Binder mutations against a bacterial GFA family protein

Target, a bacterial GFA family protein (possibly one domain of it): MKTIGSCLCGSIEFSITDMSNNIYQCHCSLCRKQGGSASNTGTVVPLRNFQWTKGKENIKSWVKDSGFRSDFCSLCGSPVPNPLREFDYYWIPVGTLDDGPFNIVASIYTESKATWGVVAPVGTRHKTMPMFEEFIALLRNGDHG

Starting minibinder: MELPDKPTQEQREDGYFLAAQFIANAGNEAKRRRVMKSVRKVLKKMTPKQQRDFLRWFREAVEEGERRANQ

Computed backbone of the complex, before any changes:
Amino acid sequence: MKTIGSCLCGSIEFSITDMSNNIYQCHCSLCRKQGGSASNTGTVVPLRNFQWTKGKENIKSWVKDSGFRSDFCSLCGSPVPNPLREFDYYWIPVGTLDDGPFNIVASIYTESKATWGVVAPVGTRHKTMPMFEEFIALLRNGDHG
Amino acid sequence: MELPDKPTQEQREDGYFLAAQFIANAGNEAKRRRVMKSVRKVLKKMTPKQQRDFLRWFREAVEEGERRANQ
């Protein structure tokens, strides 16, 4: 099964094989600023399952010393997928994907949420974040570590 | 009297991300060294009180994560 995504202007395109329908929302202050919203909605996929299909050269990156990363289309500004530093996964902004039967299974960094933000009424809630392997398990099969 | 300095919300969030990187790369010395270089860069932006609280938290997070990984 292949899932297709793109930036707003269509200059950047990518495809993902074997992506789960499980997604999460992060309420941390970094995600709120990067996306300009109450949360970032994302998922992660193994590097081998991700492929740029168009316009990779139009990507610009900004990276914090901690490795937090903002990749975006240089033409339209849309966030686009980025590799996670020191992990073997790509982070996927779910809003760039063709729509599908996605399920929010976790909300993370709820202690950092904006006062005007709403935490999804489904899935598990985490004040900060579970261990990365536990987080992956939530996104790929729903088991905890 | 010591000021009750705590890491900012952003500093704590950066710290968690660094701890996750360190934990996930057990056995990869080069990647762990790169993570620790990043930890030192982040620490330079903190007061001494913030540094002490951050390092205690970072150590505890790493120990907890390694305990779980060995299960």
């Amino acid at each position: 099964m292949k899932t297709i995504g793109s930036c707003l202007c269509g200059s950047i395109e990518f495809s993902i094989t074997d992506m789960s329908n499980n997604i999460y929302q992060c309420h941390c202050s970094l995600c709120r600023k990067q996306g300009g919203s109450a949360s970032n909605t994302g998922t992660v996929v193994p590097l081998r399952n991700f492929q740029w299909t168009k316009g990779k050269e139009n990507i610009k990156s900004w990276v914090k010393d901690s490795g937090f990363r903002s990749d975006f289309c240089s033409l339209c500004g849309s966030p686009v997928p980025n590799p996670l530093r020191e992990f073997d996964y790509y982070w996927i902004p779910v809003g760039t994907l063709d729509d599908g039967p996605f399920n929010i299974v976790a909300s993370i960094y709820t202690e950092s949420k904006a006062t005007w933000g709403v935490v999804a009424p489904v899935g598990t809630r985490h004040k900060t974040m579970p261990m990365f392997e536990e987080f992956i398990a939530l996104l790929r099969n729903g088991d905890h570590g | 009297m010591e000021l009750p300095d705590k890491p900012t919300q952003e500093q704590r969030e950066d710290g968690y991300f660094l701890a996750a990187q360190f934990i996930a790369n057990a056995g990869n010395e080069a990647k762990r060294r790169r993570v620790m270089k990043s930890v030192r860069k982040v620490l330079k932006k903190m007061t001494p009180k913030q540094q002490r609280d951050f390092l205690r938290w970072f150590r505890e997070a790493v120990e907890e994560g390694e305990r779980r990984a060995n299960q």

All structures and effects on binding described here are computed predictions, not measurements.

What do Q9->D and F17->L do to the starting binder?

Prediction: The pair is advantageous, and this variant becomes the reference. In the binder's first helix, the shorter D9 only grazes target S29 and S112, where Q9 packed, while L17 keeps the phenylalanine's contacts with target S66, G67 and F68. Binder R12 gains a salt bridge to target E111. Neither mutation can be credited alone.

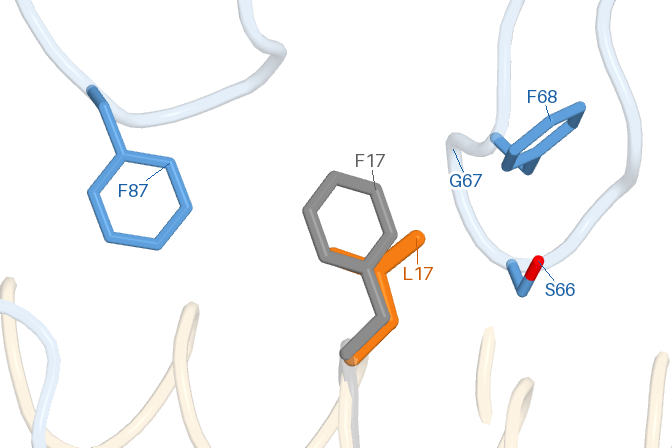
F17->L beside target S66, G67, F68 and F87, with the old side chain gray, the new one orange and the target blue. Dashes in these pictures mark polar contacts in a single prediction; the description keeps to bonds found in a majority of the models.

How does the reference respond to A24->H with R34->Y?

Prediction: These mutations are tolerated without gain, so the reference stays. H24 keeps alanine's contact with target F87, reaches F132 and hydrogen-bonds to E133. In the second helix, Y34 trades a salt bridge to target E86 for packing and a hydrogen bond with R85. Gains and losses may cancel.

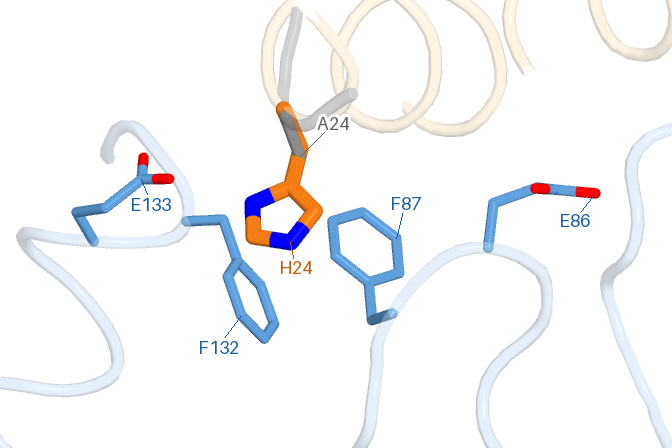
A24->H with target E86, F87, F132 and E133.

What about K31->R, in the second helix?

Prediction: Arginine proves advantageous and is carried forward. Lysine only packed against target E86 in the reference, whereas R31 also forms salt bridges with E86 and D88. Its broad, positively charged tip probably spans the two acids more easily.

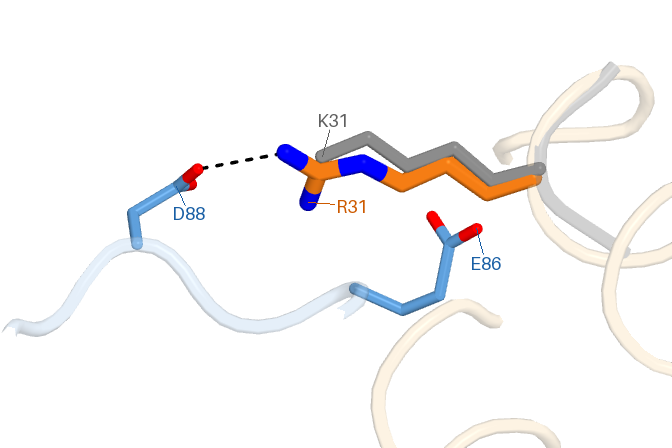
K31->R with target E86 and D88.

What happens with S38->L?

Prediction: The mutation is damaging. Serine hydrogen-bonds to target R85 and the backbone of D65; leucine can do neither and merely brushes that loop. Binder Q21 also loses its bond to R85, suggesting that the larger side chain disturbs a shared polar network.

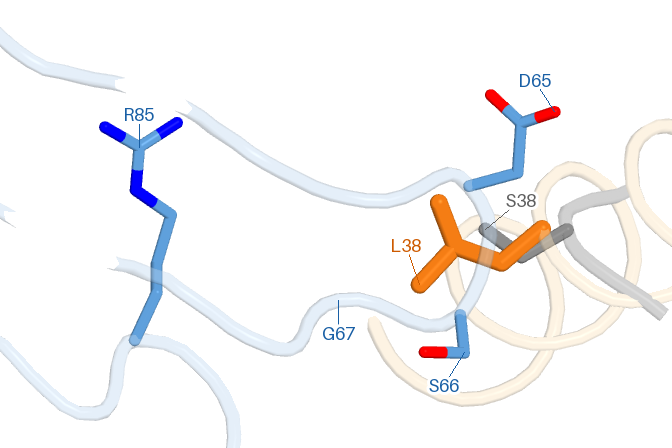
S38->L with target D65, S66, G67 and R85.

How do P7->F, F22->Y and A26->P fare together?

Prediction: The combination is advantageous, and all three enter the reference. None of these positions touches the target steadily before or after, and the only new feature is acidic binder E2 approaching acidic target E111. The contacts do not explain the gain, though the loop mutations at 7 and 26 might affect the binder's shape.

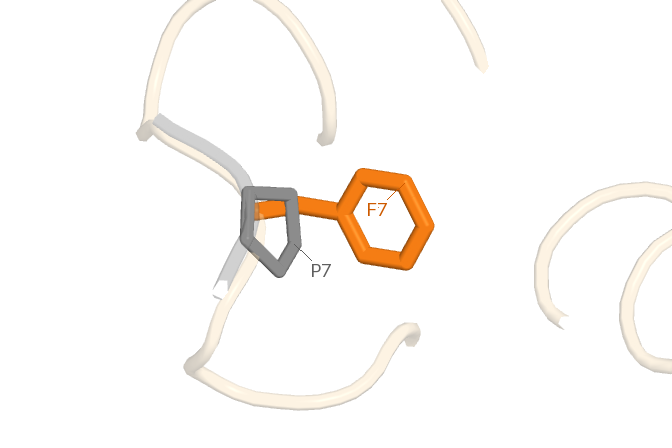
P7->F, with no target residue near enough to draw.

What follows from I23->E with V35->Y?

Prediction: Severe damage follows. Position 23 still only skims target M131, now with a charge beside that nonpolar side chain. Y35 packs against target E86, which valine hardly reached, while binder R31 loses its packing and salt bridge there and Q21 loses its bond to target R85. The ring may crowd these polar contacts.

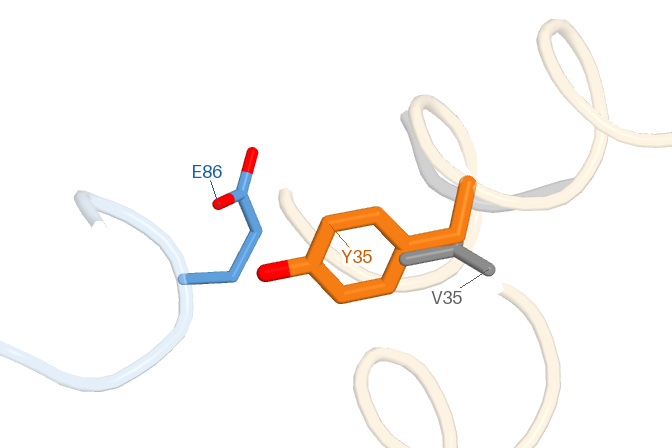
V35->Y with target E86.

What is the effect of R31->M?

Prediction: Methionine is damaging. It still packs against target E86 but cannot form arginine's salt bridges to E86 and D88. Binder R34 also loses its bridge, and Q21 and S38 their bonds to target R85. Positive charge, beyond length alone, seems to matter here.

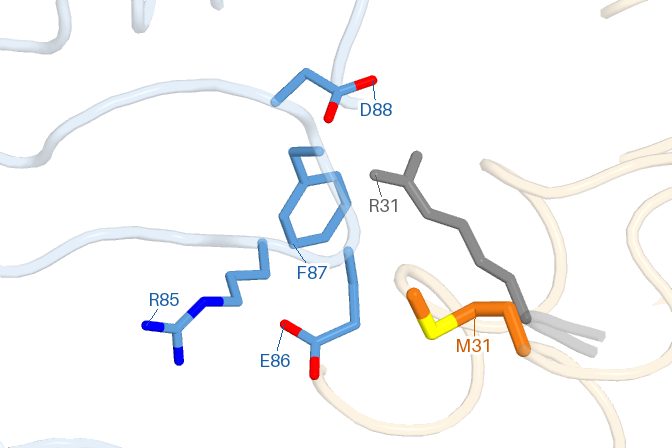
R31->M with target R85, E86, F87 and D88.

Where do E13->Y, Q21->N and I23->M lead?

Prediction: They lead to a highly damaging result. Y13 packs against target C28, L30, F68 and Y109 but forfeits glutamate's hydrogen bonds to S29, S112 and the S29 and L30 backbone. The shorter N21 loses its bonds to target R85 and the S66 backbone. M23 packs more closely against target M131, evidently too little to compensate.

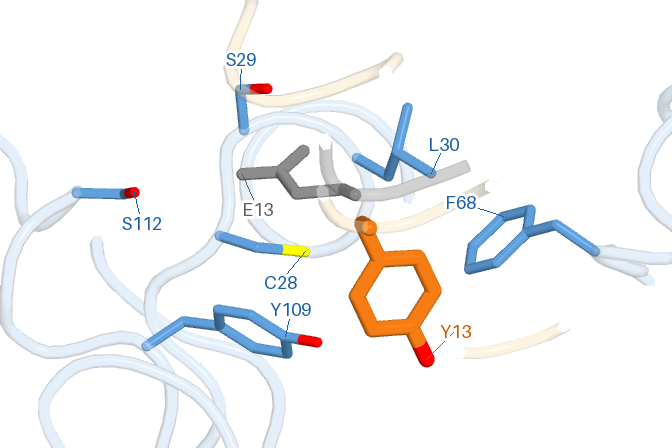
E13->Y with target C28, S29, L30, F68, Y109 and S112.

What does E10->F do?

Prediction: It is tolerated, with no real change, and the reference keeps E10. The salt bridge to target K64 disappears, but the ring retains contact with L30 and adds S29 and K33, while binder D9 gains a hydrogen bond to S29. These contacts plausibly make up for the bridge.

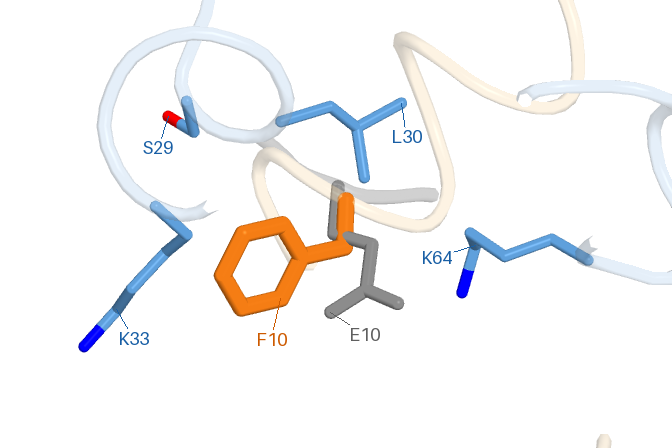
E10->F with target S29, L30, K33 and K64.

How does the binder take D14->H with L17->I?

Prediction: The pair is so damaging that the variant cannot be placed reliably on the target. In the reference, D14 forms a salt bridge with target K64 and a hydrogen bond with S66, and L17 lies against S66 to F68. Lost negative charge or isoleucine's branching near the backbone could be responsible, but the new contacts are unknown.

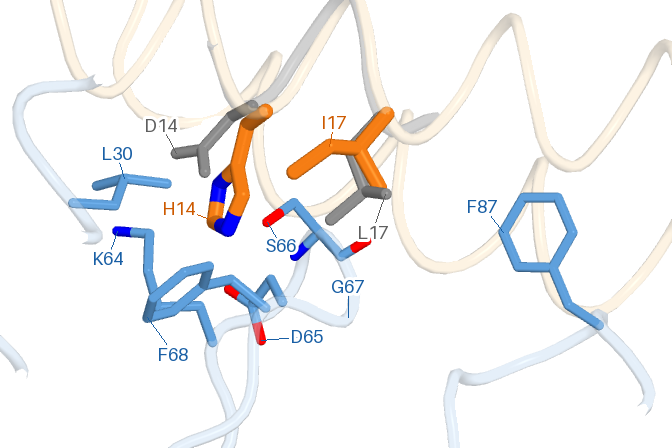
D14->H and L17->I laid onto the reference pose, with target L30, K64 to F68 and F87.

And E13->N, L17->E and I23->N?

Prediction: This set is strongly damaging. N13 touches target C28 and L30 but makes none of glutamate's hydrogen bonds, perhaps being too short. E17 has little contact with target S66 to F68, where leucine packed, and its charge probably suits that surface poorly. Position 23 remains marginal to target M131.

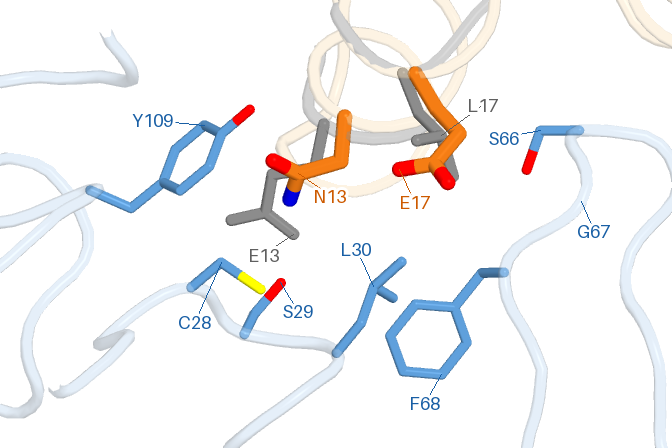
E13->N and L17->E with target C28, S29, L30, S66, G67, F68 and Y109.

How does S38->T compare with the reference?

Prediction: Threonine is damaging. Despite its hydroxyl, it only packs against target D65, losing both of serine's hydrogen bonds. Binder K41 gains a salt bridge to D65, but Q21 again loses its bond to target R85. As with leucine, extra bulk seems to fit poorly.

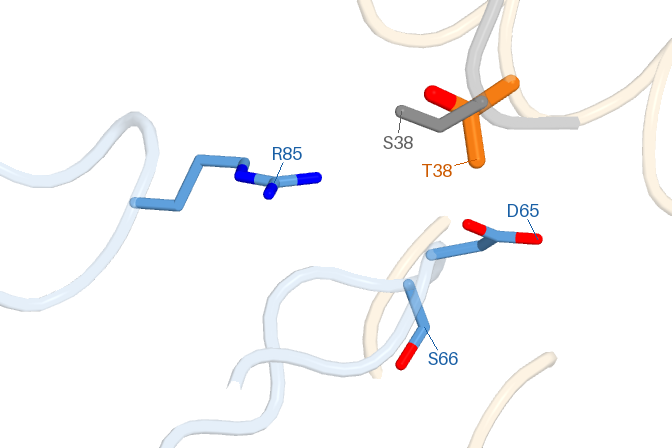
S38->T with target D65, S66 and R85.

What comes of E10->Q, R12->H and N25->H?

Prediction: Together they are damaging. Q10 loses the salt bridge to target K64, H12 loses the one to E111, and binder R31 loses its bridge to D88. H25 preserves asparagine's bond to the target E86 backbone and adds packing. The combined loss of charge pairs may explain the decline.

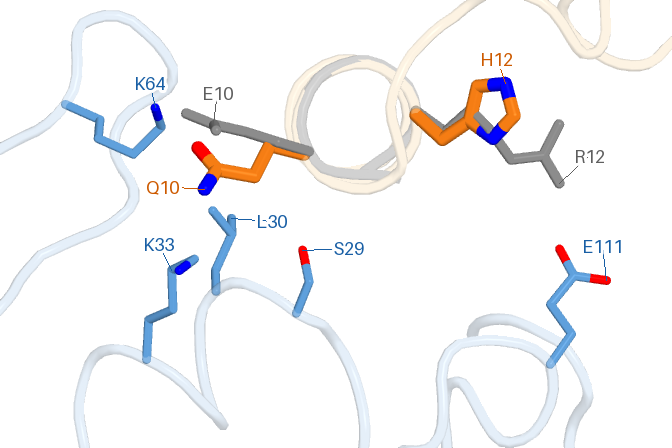
E10->Q and R12->H with target S29, L30, K33, K64 and E111.

What if L17->Q, A20->I and R31->E are combined?

Prediction: The damage is large. Q17 leaves target S66 to F68, and I20 packs against M129 where alanine grazed F87. E31 brings negative charge to target E86 and D88 and loses both salt bridges, probably meeting repulsion. Binder Q21 also loses both hydrogen bonds.

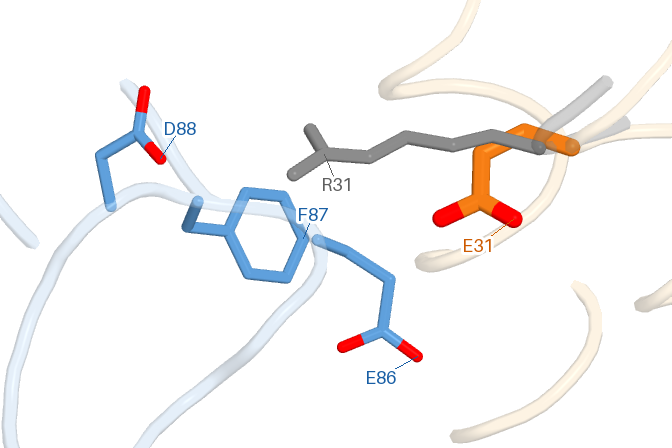
R31->E with target E86, F87 and D88.

How do L17->H, L18->F and V35->F turn out?

Prediction: The three are severely damaging. H17 keeps target S66 and F68 but loses G67, while F18 extends its packing from S66 to D65. F35 settles against target E86 and binder R31 loses its packing there, echoing the Y35 variant. The rings may be too bulky for these loops.

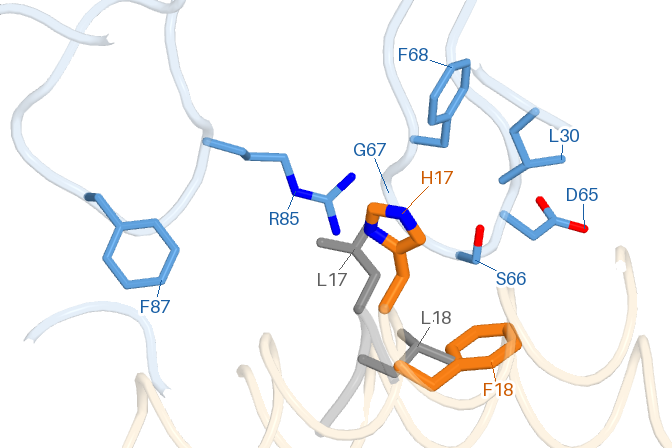
L17->H and L18->F with target L30, D65 to F68, R85 and F87.

What is the result of E2->S, E13->K and A20->L?

Prediction: A very damaging variant results. S2 removes the like-charge pairing with target E111 and touches T128, and L20 packs against target F87 and F132. However, K13 cannot accept hydrogen bonds as glutamate did at target S29, L30 and S112, and binder Y16 loses its packing on Y109 and T128. These losses probably dominate.

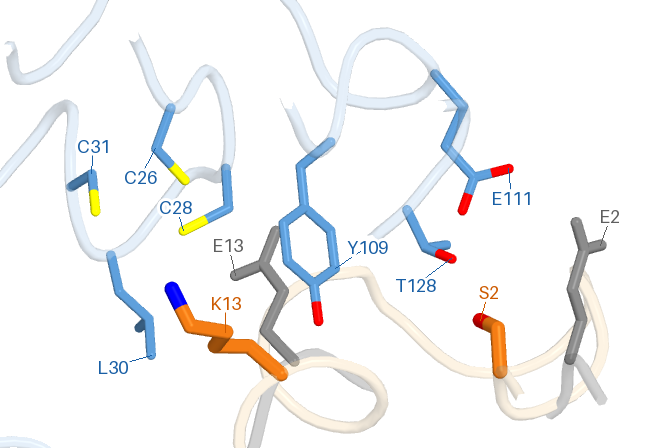
E13->K and E2->S with target C26, C28, L30, C31, Y109, E111 and T128.

What about E13->R, L17->M and Q21->E?

Prediction: This variant comes out as damaging. R13 packs against the target but lacks glutamate's hydrogen bonds, and M17 moves from target S66 to F68 over to F132. E21 exchanges glutamine's hydrogen bonds for a salt bridge to target R85, which may limit the harm.

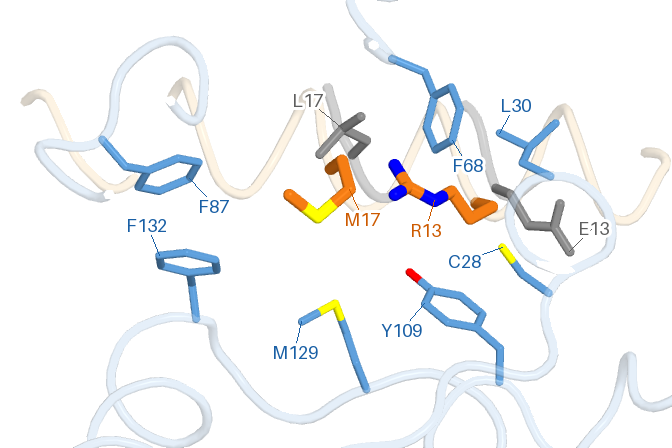
E13->R and L17->M with target C28, L30, F68, F87, Y109, M129 and F132.

What do D14->Q, Q21->K and R34->N do?

Prediction: They are heavily damaging. Q14 keeps the hydrogen bond to target S66 but loses the salt bridge to K64. K21 loses both hydrogen bonds and brings positive charge near target R85. N34 no longer reaches target E86, and binder R31 loses its bridge there too. Several polar losses probably add up.

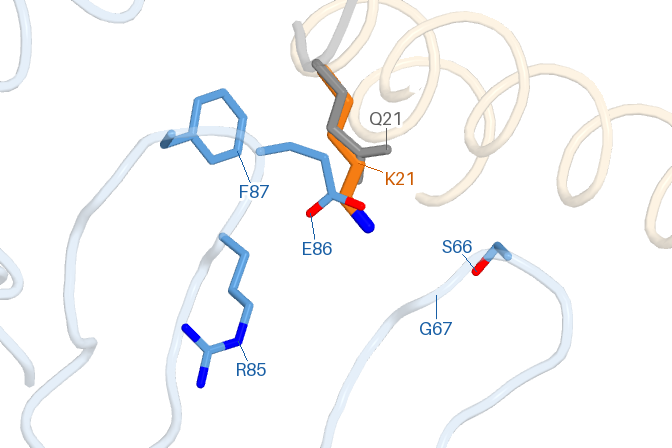
Q21->K with target S66, G67, R85, E86 and F87.

The best design carries P7->F, Q9->D, F17->L, F22->Y, A26->P and K31->R. It has a confidently modelled interface and is predicted to be far better than the starting binder.

Final sequence: MELPDKFTDEQREDGYLLAAQYIANPGNEARRRRVMKSVRKVLKKMTPKQQRDFLRWFREAVEEGERRANQ

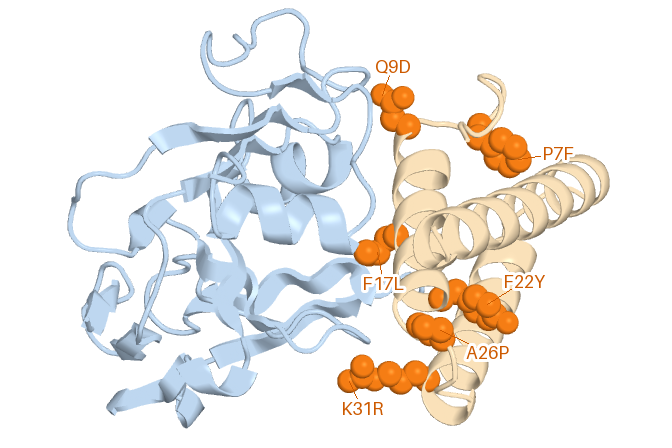
The final complex, with the target pale blue, the binder pale orange and the mutated side chains as orange spheres.

What does this target want from a binder?

The predictions favor arginine at binder position 31, bridging target E86 and D88, and a small serine at 38, bonding to target R85 and the D65 backbone. Single mutations support both choices.

Combined mutations suggest keeping the first helix's main contacts: E13 accepting hydrogen bonds around target S29 and S112, D14 pairing with K64, nonpolar L17 against S66 to F68, and Q21 linking the S66 backbone to R85. Position 10 accepts either glutamate or phenylalanine, and 24 and 34 tolerate histidine and tyrosine together.

The predictions argue against losing positive charge at 31 or adding bulk at 38 and, less directly, against rings at 35, polar residues at 17 and replacing E13. Added packing generally does not appear to repay broken hydrogen bonds at these central positions.